User: The target is a DUF3617 family protein from Duganella: MFYRAIPAALSALLFCSAHAYAAEVVPPQRASGLWKVTPEHSPFSWEICVQADKDRIIEDDVWAGFERECVLESQQKEGAAYRYTAVCDKTTRLSLSMSGDFASAYKIEFSTTYPGLGGKMETQQDTLTGRFAGACPAAIPPGAKQMTRGPLIKSPYGQR

The starting minibinder is: MYVFGERIETDDNKLEALRDIFKEEKIKEIRDTLKSMENGQALRVPYVDKEGFKFLLTIVKRVD

Modelled complex:
Amino acid sequence: MFYRAIPAALSALLFCSAHAYAAEVVPPQRASGLWKVTPEHSPFSWEICVQADKDRIIEDDVWAGFERECVLESQQKEGAAYRYTAVCDKTTRLSLSMSGDFASAYKIEFSTTYPGLGGKMETQQDTLTGRFAGACPAAIPPGAKQMTRGPLIKSPYGQR
Amino acid sequence: MYVFGERIETDDNKLEALRDIFKEEKIKEIRDTLKSMENGQALRVPYVDKEGFKFLLTIVKRVD
């Protein structure tokens, strides 16, 4: 819309200062539609139906929606990558780095450390590759995740 | 990689739902681990379903 003449009182004032604010660092938003996600070091994959305005890529893709009480430690943009660390459920640490356009493809490198049986701390790490696969079929409603040759995981959208 | 699992919130004494998933010796191990945890802490337990999918079951201790 242009383009409207700016009143003379606005020069060099608060508007210019507002542009000095750092852009808010937020997780990338995946385009709405079906995404096929393949872990690099695992024999299985899944498809998730994303609704962009309800999606939480970290919780819904990396964790399958299991972390409830996450306390953010850090997040930042570092070149083309988004980096995130958090502690969830008081004891589980997640660190990840995401890159891609999130419209056709992305990658997530992650490491999670958590207490297992006997209080032993366990770590797992992998790289997830997501690729856009078009419209969601009726069998995979918004938020749901279909494991390849496995169960349909119901949407977390109604639980949060 | 274990990427998906269910989440349950329970105290040390309400582990009956786990008998559909684990044998009694594993349930005892889970109970013993929960006894040493604080309220709100999560325990993650590997679980392989009948089709061979690898999950982490998340058990959050709730003492209320």

Advisor: All structures and binding effects here are computed predictions, with nothing measured.

User: The first step swaps T33N and R62F in the binder. Helical T33 touches target L117 and G118, hydrogen-bonding to the G118 backbone, while loop residue R62 pairs with target E69. What happens?

Advisor: Predicted affinity falls sharply, so the start remains the running best. N33 keeps the hydrogen bond but no longer packs against G118, and F62 finds no steady partner. The lost packing and lost salt bridge may both contribute.

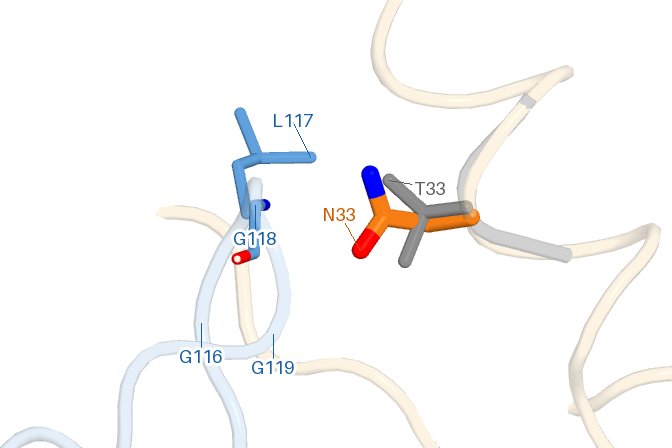
T33N beside target L117 and G118, with the old side chain gray, the new one orange and target residues blue. Only one of the repeated predictions is pictured each time, with dashes for its possible hydrogen bonds; the discussion ignores those that don't recur across predictions.

User: What about E51Y and F53M? Loop residue E51 has no steady contact, and F53, on the third strand, rests against target F44, R149 and G150.

Advisor: This design is predicted to bind more tightly and becomes the running best, carrying both swaps forward. M53 lies against target F44 and M147, while Y51 grazes R149. Flexible methionine may fit that hydrophobic patch better than a rigid ring, though the swaps are not separated.

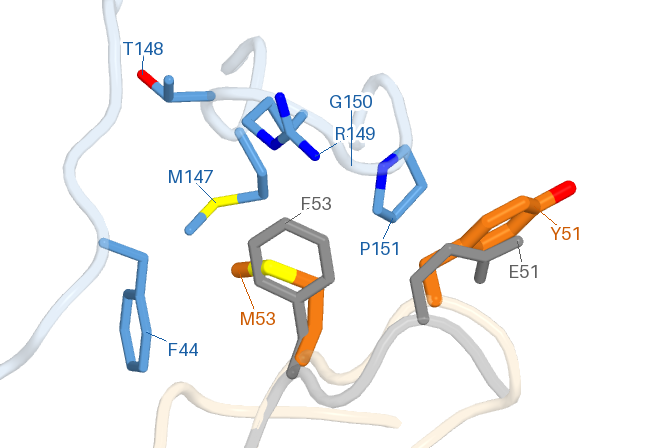
F53M and E51Y near target F44, M147 and R149.

User: Now R7K, M53F and R62K? R7, on the first strand, contacts target G65, R68 and D89. M53 touches target F44 and M147, and R62 pairs with target E69.

Advisor: Predicted affinity falls, and the running best stands. K7 keeps the D89 salt bridge but loses the G65 backbone hydrogen bond and R68 packing. K62 lets go of E69, while F53 adds target G150 and P151. Lysine may preserve arginine's charge without reproducing its reach.

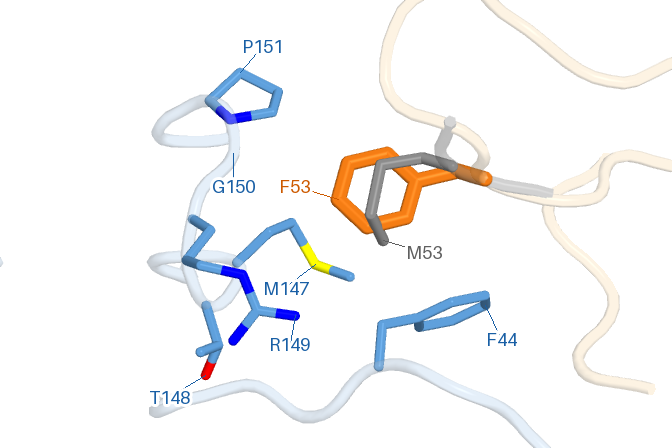
M53F among target F44, M147, G150 and P151.

User: How do F4E, T33K and Q41R fare? Loop residue F4 brushes target A64, T33 holds target L117 and G118, and Q41, on the second strand, touches target K90 and T91.

Advisor: The variant is predicted to bind much more weakly and is dropped. E4 still only brushes A64, K33 loses the G118 hydrogen bond, and R41 just skims target D89 and T91. Long, charged side chains may fit poorly where T33 and Q41 sit close against the target.

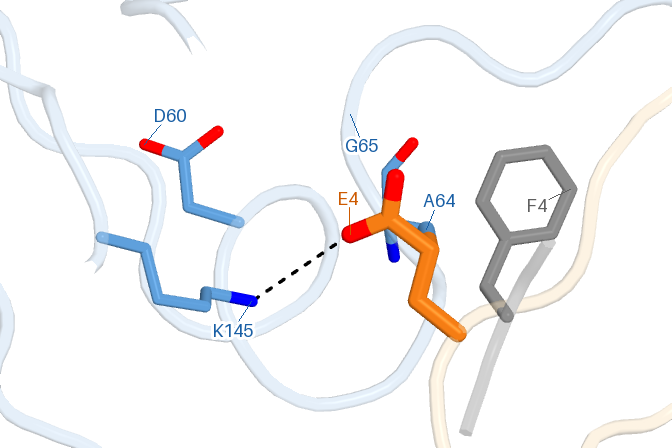
F4E near target A64 and G65.

User: And F4A, E9D and L56I? F4 and E9 lightly touch target A64 and R68 respectively, while L56, on the third strand, leans on target Y114.

Advisor: Binding is predicted to weaken, so none is kept. A4 packs against target A64 and F66, I56 stays on Y114, and the shorter D9 loses touch with R68. Binder T33 and Q41 also shed some packing, but these changes give no clear explanation.

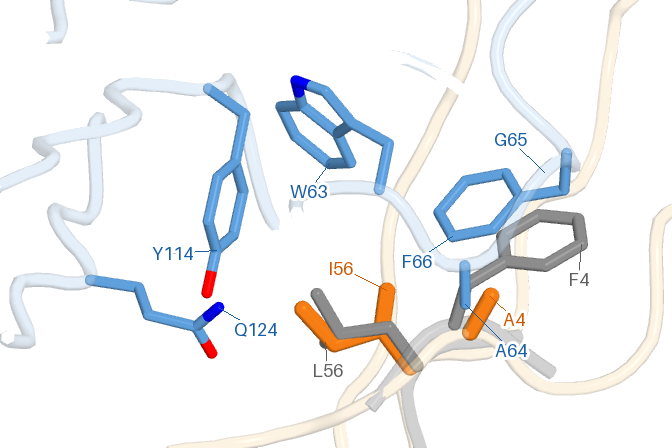
F4A and L56I with target A64, F66 and Y114.

User: What of F4E, G40L and Y51D? All the old residues make only glancing contacts: F4 with target A64, G40 with target E69, D89 and K90, and Y51 with target R149.

Advisor: Predicted affinity is essentially unchanged, and the running best stays. E4 now meets target W63 and A64 and forms a salt bridge with R68. L40 remains peripheral, D51 disengages, and binder R62 loses target E69, so gains and losses may cancel. This also suggests that F4E alone does not explain the earlier drop alongside T33K and Q41R.

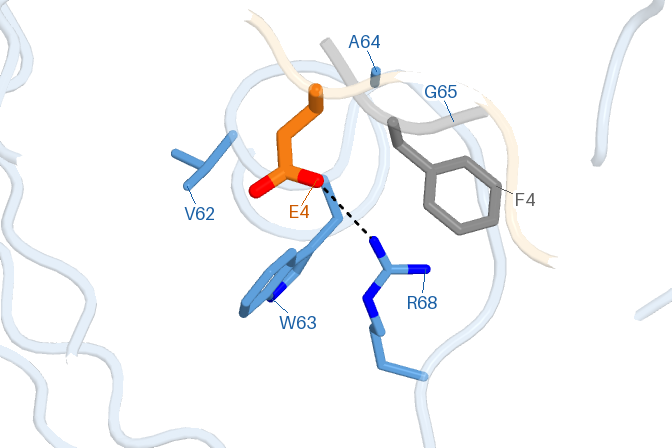
F4E beside target W63, A64 and R68.

User: Next come A17V, A42L and L43I. A17, in the first helix, has no steady contact. On the second strand, A42 touches target D89, and L43 touches target G116 and L117.

Advisor: Predicted affinity rises, making this the running best with all three swaps kept. The pose shifts: L42 covers target D89 and T91, I43 meets P115 and G116, and V17 still has no partner. Binder Y2 gains a side-chain hydrogen bond to target Q124, and binder F4 reaches target L94, although binder M1 gives up some packing. The reshaped strand may seat the N-terminal loop better, but no single swap can be credited.

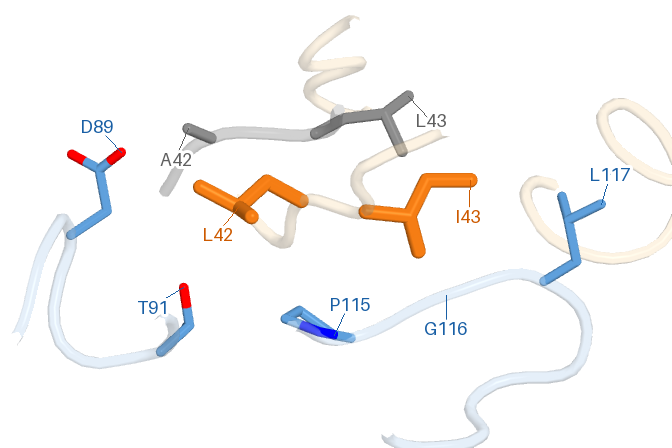
L43I and A42L against target D89, T91, P115 and G116.

User: Suppose we add V3Y, T33Q and R44Y. V3 touches target A64, and T33 holds target L117 and G118. R44, on the second strand, pairs with target D89, hydrogen-bonds to T92 and the P115 backbone, and packs against Y114.

Advisor: Predicted affinity drops steeply, so the running best holds. In a shifted pose, Y3 reaches target P39, F110 and D126, and Q33 keeps the G118 hydrogen bond. Y44 hydrogen-bonds to D89 and T92 but cannot form a salt bridge. That loss, together with binder Y2 leaving target Q124, may outweigh the new contacts.

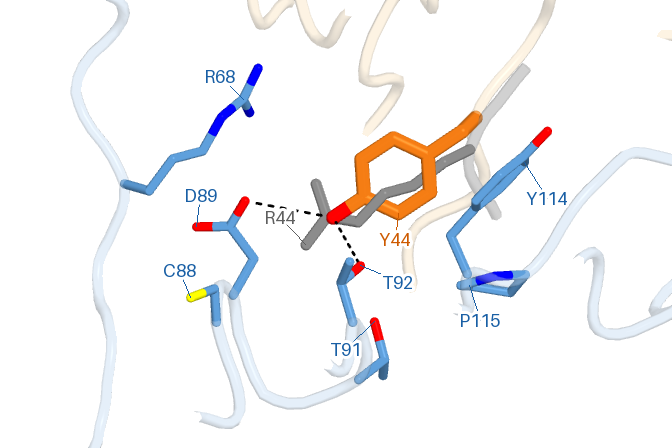
R44Y with target D89, T92, Y114 and P115.

User: What do F4V and K54I do? F4 now packs against target W63, E67 and L94, with a backbone hydrogen bond to A64. K54, on the third strand, bonds to the target H41 backbone and pairs with D126.

Advisor: The binder is predicted to bind far more weakly, in a different pose, and both swaps are discarded. V4 has no steady contact, while I54 lands among target V62, F66, F110 and L128. Losing both an aromatic anchor and a charge pair may unseat the earlier arrangement.

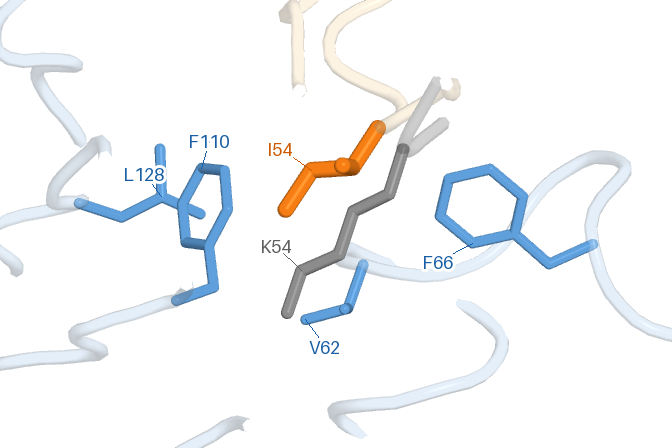
K54I near target V62, F66, F110 and L128, with the old binder laid onto the new pose.

User: How about F4L, R44P and V45H? F4 sits against target W63, E67 and L94, R44 links target D89, T92 and P115, and V45 grazes target L117.

Advisor: Predicted affinity falls a long way, leaving the running best in place. No reliable pose emerges, so new contacts cannot be read. Proline lacks both arginine's charge and a backbone NH, and could disrupt the strand's pairing with the target.

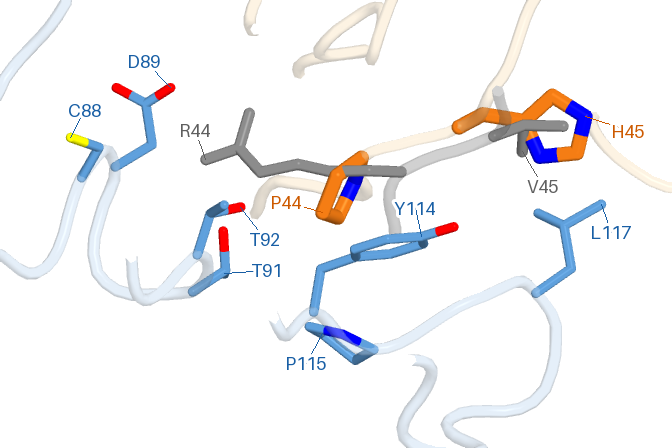
R44P and V45H with target D89, T92, P115 and L117.

User: And F4Y with R44F? Again, F4 reaches target L94, and R44 bonds to target D89 and T92.

Advisor: Much weaker binding is predicted, and neither is kept. Y4 touches target W63 and F66 but misses L94. F44 on the binder retains the Y114 packing and P115 backbone bond, yet loses D89 and T92. A ring apparently replaces only the nonpolar part of arginine's role, though F4Y may share the blame.

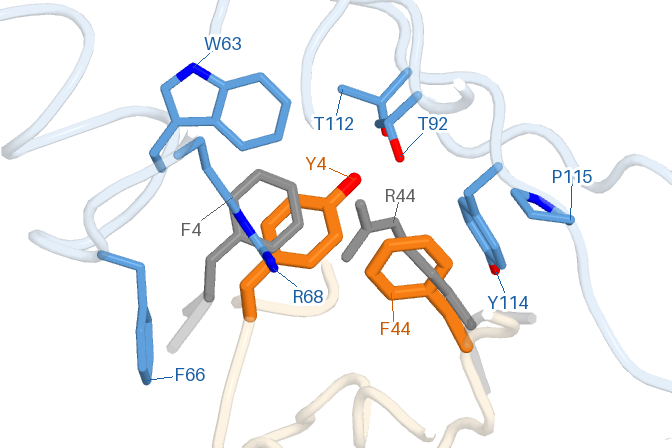
R44F and F4Y with target W63, F66, Y114 and P115.

User: What follows from L42A, Y51E and M53N? L42 covers target D89 and T91, Y51 now lies on target G150 and P151, and M53 contacts target F44, M147 and I153.

Advisor: This version is predicted to bind more weakly and is set aside. The pose shifts, and A42 touches D89 and makes a backbone hydrogen bond to T91. Neither E51 nor N53 holds a contact, suggesting that their largely nonpolar patch is poorly served by these polar side chains.

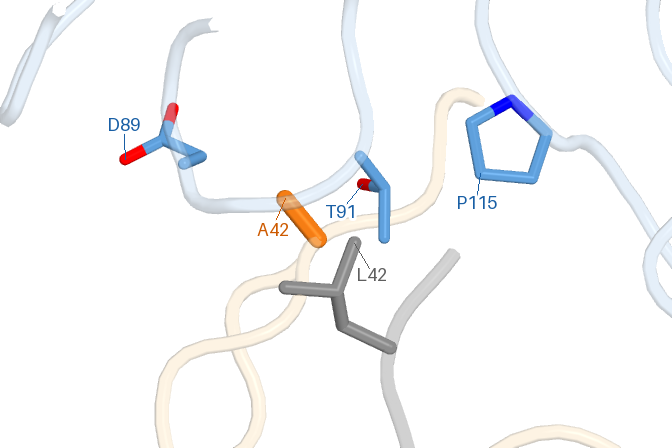
L42A next to target D89, T91 and P115.

User: Consider M53E and L56E. M53 packs against target F44, M147 and I153, and L56 against target Y114.

Advisor: Predicted affinity plunges, and the running best is unchanged. The pose is too uncertain to describe. Plausibly, placing carboxylates against hydrophobic surfaces costs them their water without providing a compensating charge.

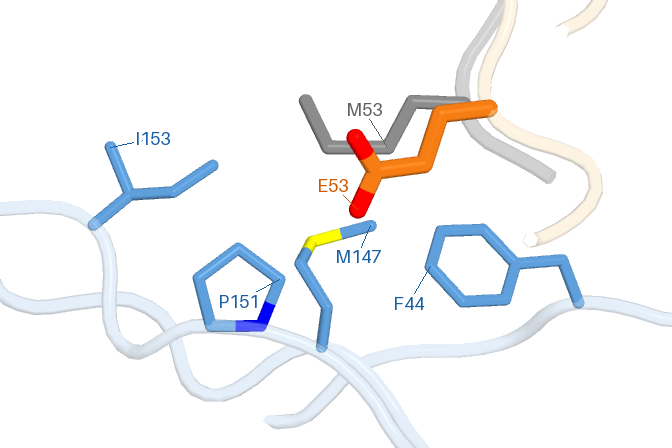
M53E near target F44, M147 and I153, with the variant laid onto the earlier design's pose.

User: What about Y2R, R7D and R44M? Loop residue Y2 hydrogen-bonds to target Q124 and the V62 and A64 backbones. R7 pairs with target E67 and D89, and R44 bonds to target D89 and T92.

Advisor: These are predicted to weaken binding greatly and are dropped. The pose shifts, with R2 and D7 both disengaged. M44 keeps the P115 backbone bond and packs against target R68, T92 and Y114, but has no salt bridge. The target's acidic E67 and D89 probably want the positive partners removed here.

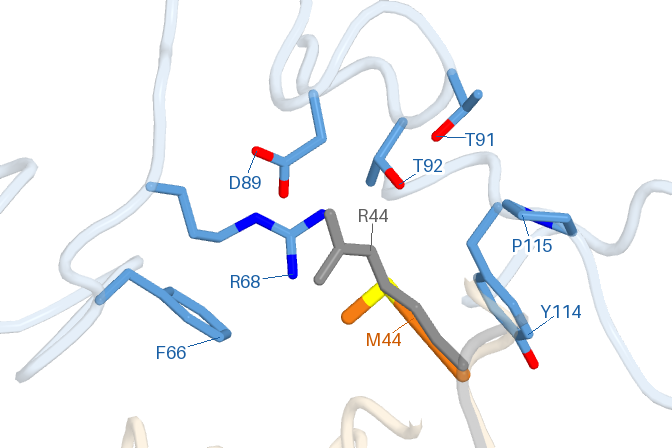
R44M among target R68, D89, T92 and Y114.

User: And V45A, L56Q and T58R? V45 skims target L117, L56 rests on target Y114, and T58, along the same strand as L56, has no steady contact.

Advisor: Predicted affinity goes down, so the running best stays. A45 still skims L117, Q56 hydrogen-bonds to Y114, and R58 touches target F66 and pairs with E67. But the pose shifts, and binder M1, F4 and I43 lose target W46, L94 and G116 respectively. The new polar bonds may not repay that packing.

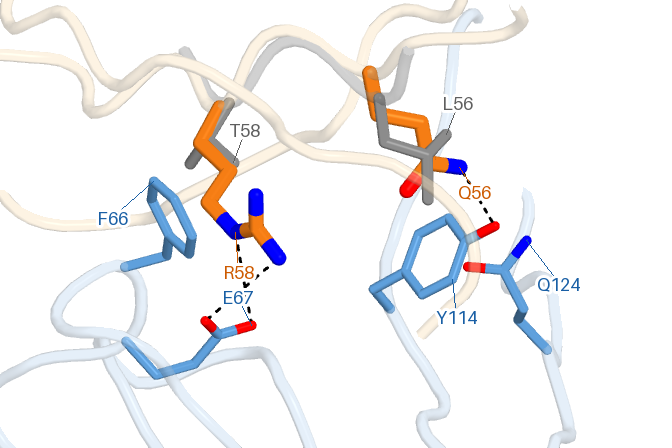
L56Q and T58R with target F66, E67 and Y114, the old binder laid onto the new pose.

User: How do M1L, G5H and K26V perform? M1 touches target W46 and M147, loop residue G5 has no steady partner, and helical K26 brushes target L117.

Advisor: The design is predicted to bind more weakly and is not kept. L1 moves to target Q124, H5 meets target G65 and F66, and V26 makes no steady contact. Binder F4 trades target L94 for I153, and binder R7 loses target D89, so the N-terminal loop may be seated less well.

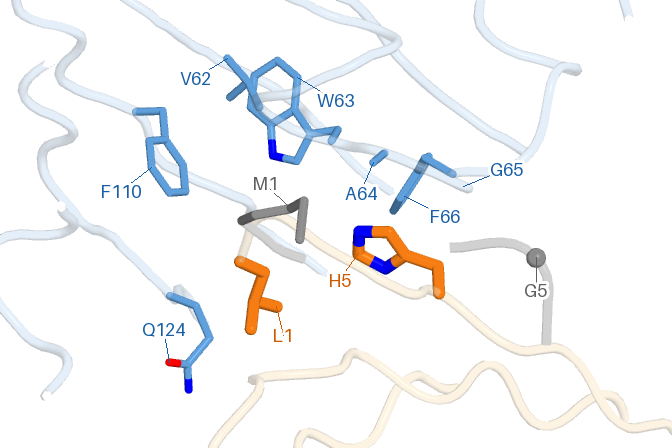
M1L and G5H near target G65, F66 and Q124.

User: What happens with Y2N and T33I? Y2 bonds to target V62, A64 and Q124, while T33 touches target L117 and bonds to the G118 backbone.

Advisor: A large fall in affinity is predicted, and the running best holds. N2 only grazes V62. I33 still packs against L117 but, lacking a hydroxyl, loses the G118 bond. Binder F4 also leaves target L94. Both swaps remove hydrogen bonds, so either could be responsible.

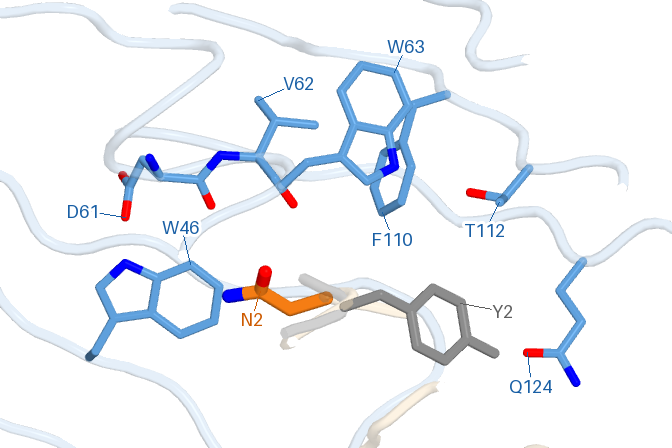
Y2N near target V62 and Q124.

User: And Y2D, R7N and L42N? Y2 holds target V62, A64 and Q124, R7 pairs with target E67 and D89, and L42 covers target D89 and T91.

Advisor: This variant is predicted to bind far more weakly and is discarded. D2 sits against target F110 and D126, where like charges may repel. N7 and N42 hydrogen-bond to target E69 and T91 respectively, which probably cannot replace the lost salt bridges and packing.

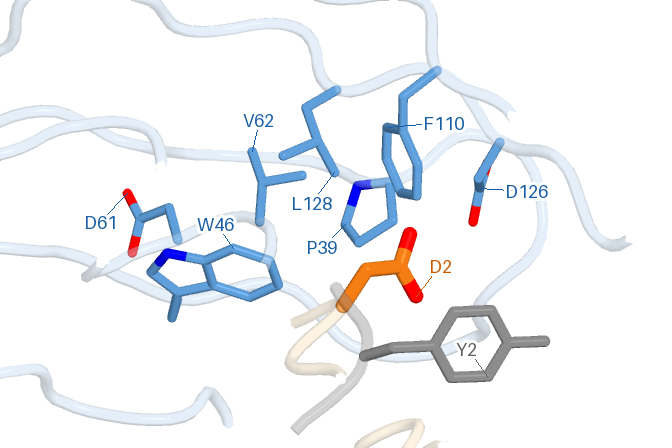
Y2D beside target F110 and D126.

User: Which design is best overall?

Advisor: The one from step seven, carrying A17V, A42L, L43I, E51Y and F53M. It is predicted to bind much more tightly than the start, with a confidently modelled interface: MYVFGERIETDDNKLEVLRDIFKEEKIKEIRDTLKSMENGQLIRVPYVDKYGMKFLLTIVKRVD

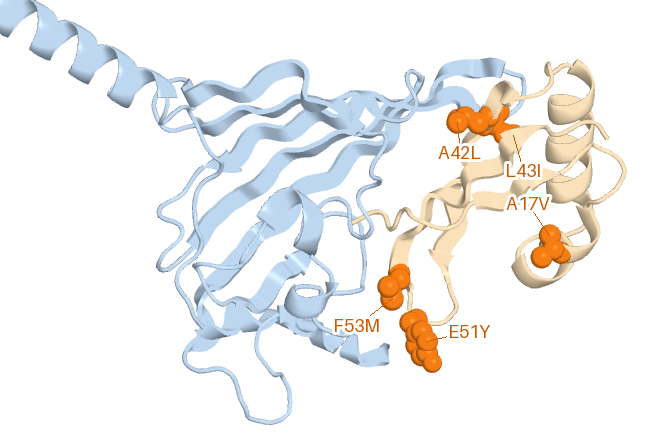
The final complex, with the target pale blue, the binder pale orange and side chains that differ from the start as orange spheres.

User: So what does this target want from a binder?

Advisor: The predictions favor arginine at binder positions 7 and 44, facing target E67 and D89, with R44 also engaging target T92, Y114 and P115. They favor binder Y2 against target Q124, F4 against target W63 and L94, and the small, hydroxyl-bearing T33 beside target L117 and G118. Binder K54 supplies a positive partner for target D126.

Elsewhere, they favor largely nonpolar packing: binder M1 on target W46, L42 and I43 along target T91, P115 and G116, Y51 on target G150 and P151, M53 on target F44, M147 and I153, and L56 on target Y114.

They argue against replacing R44, putting polar or acidic groups at 53 and 56, or trading away Y2, F4 or T33 once this pose is established. Because the swaps come in groups, these preferences remain inferences, and extra contacts alone do not guarantee higher predicted affinity.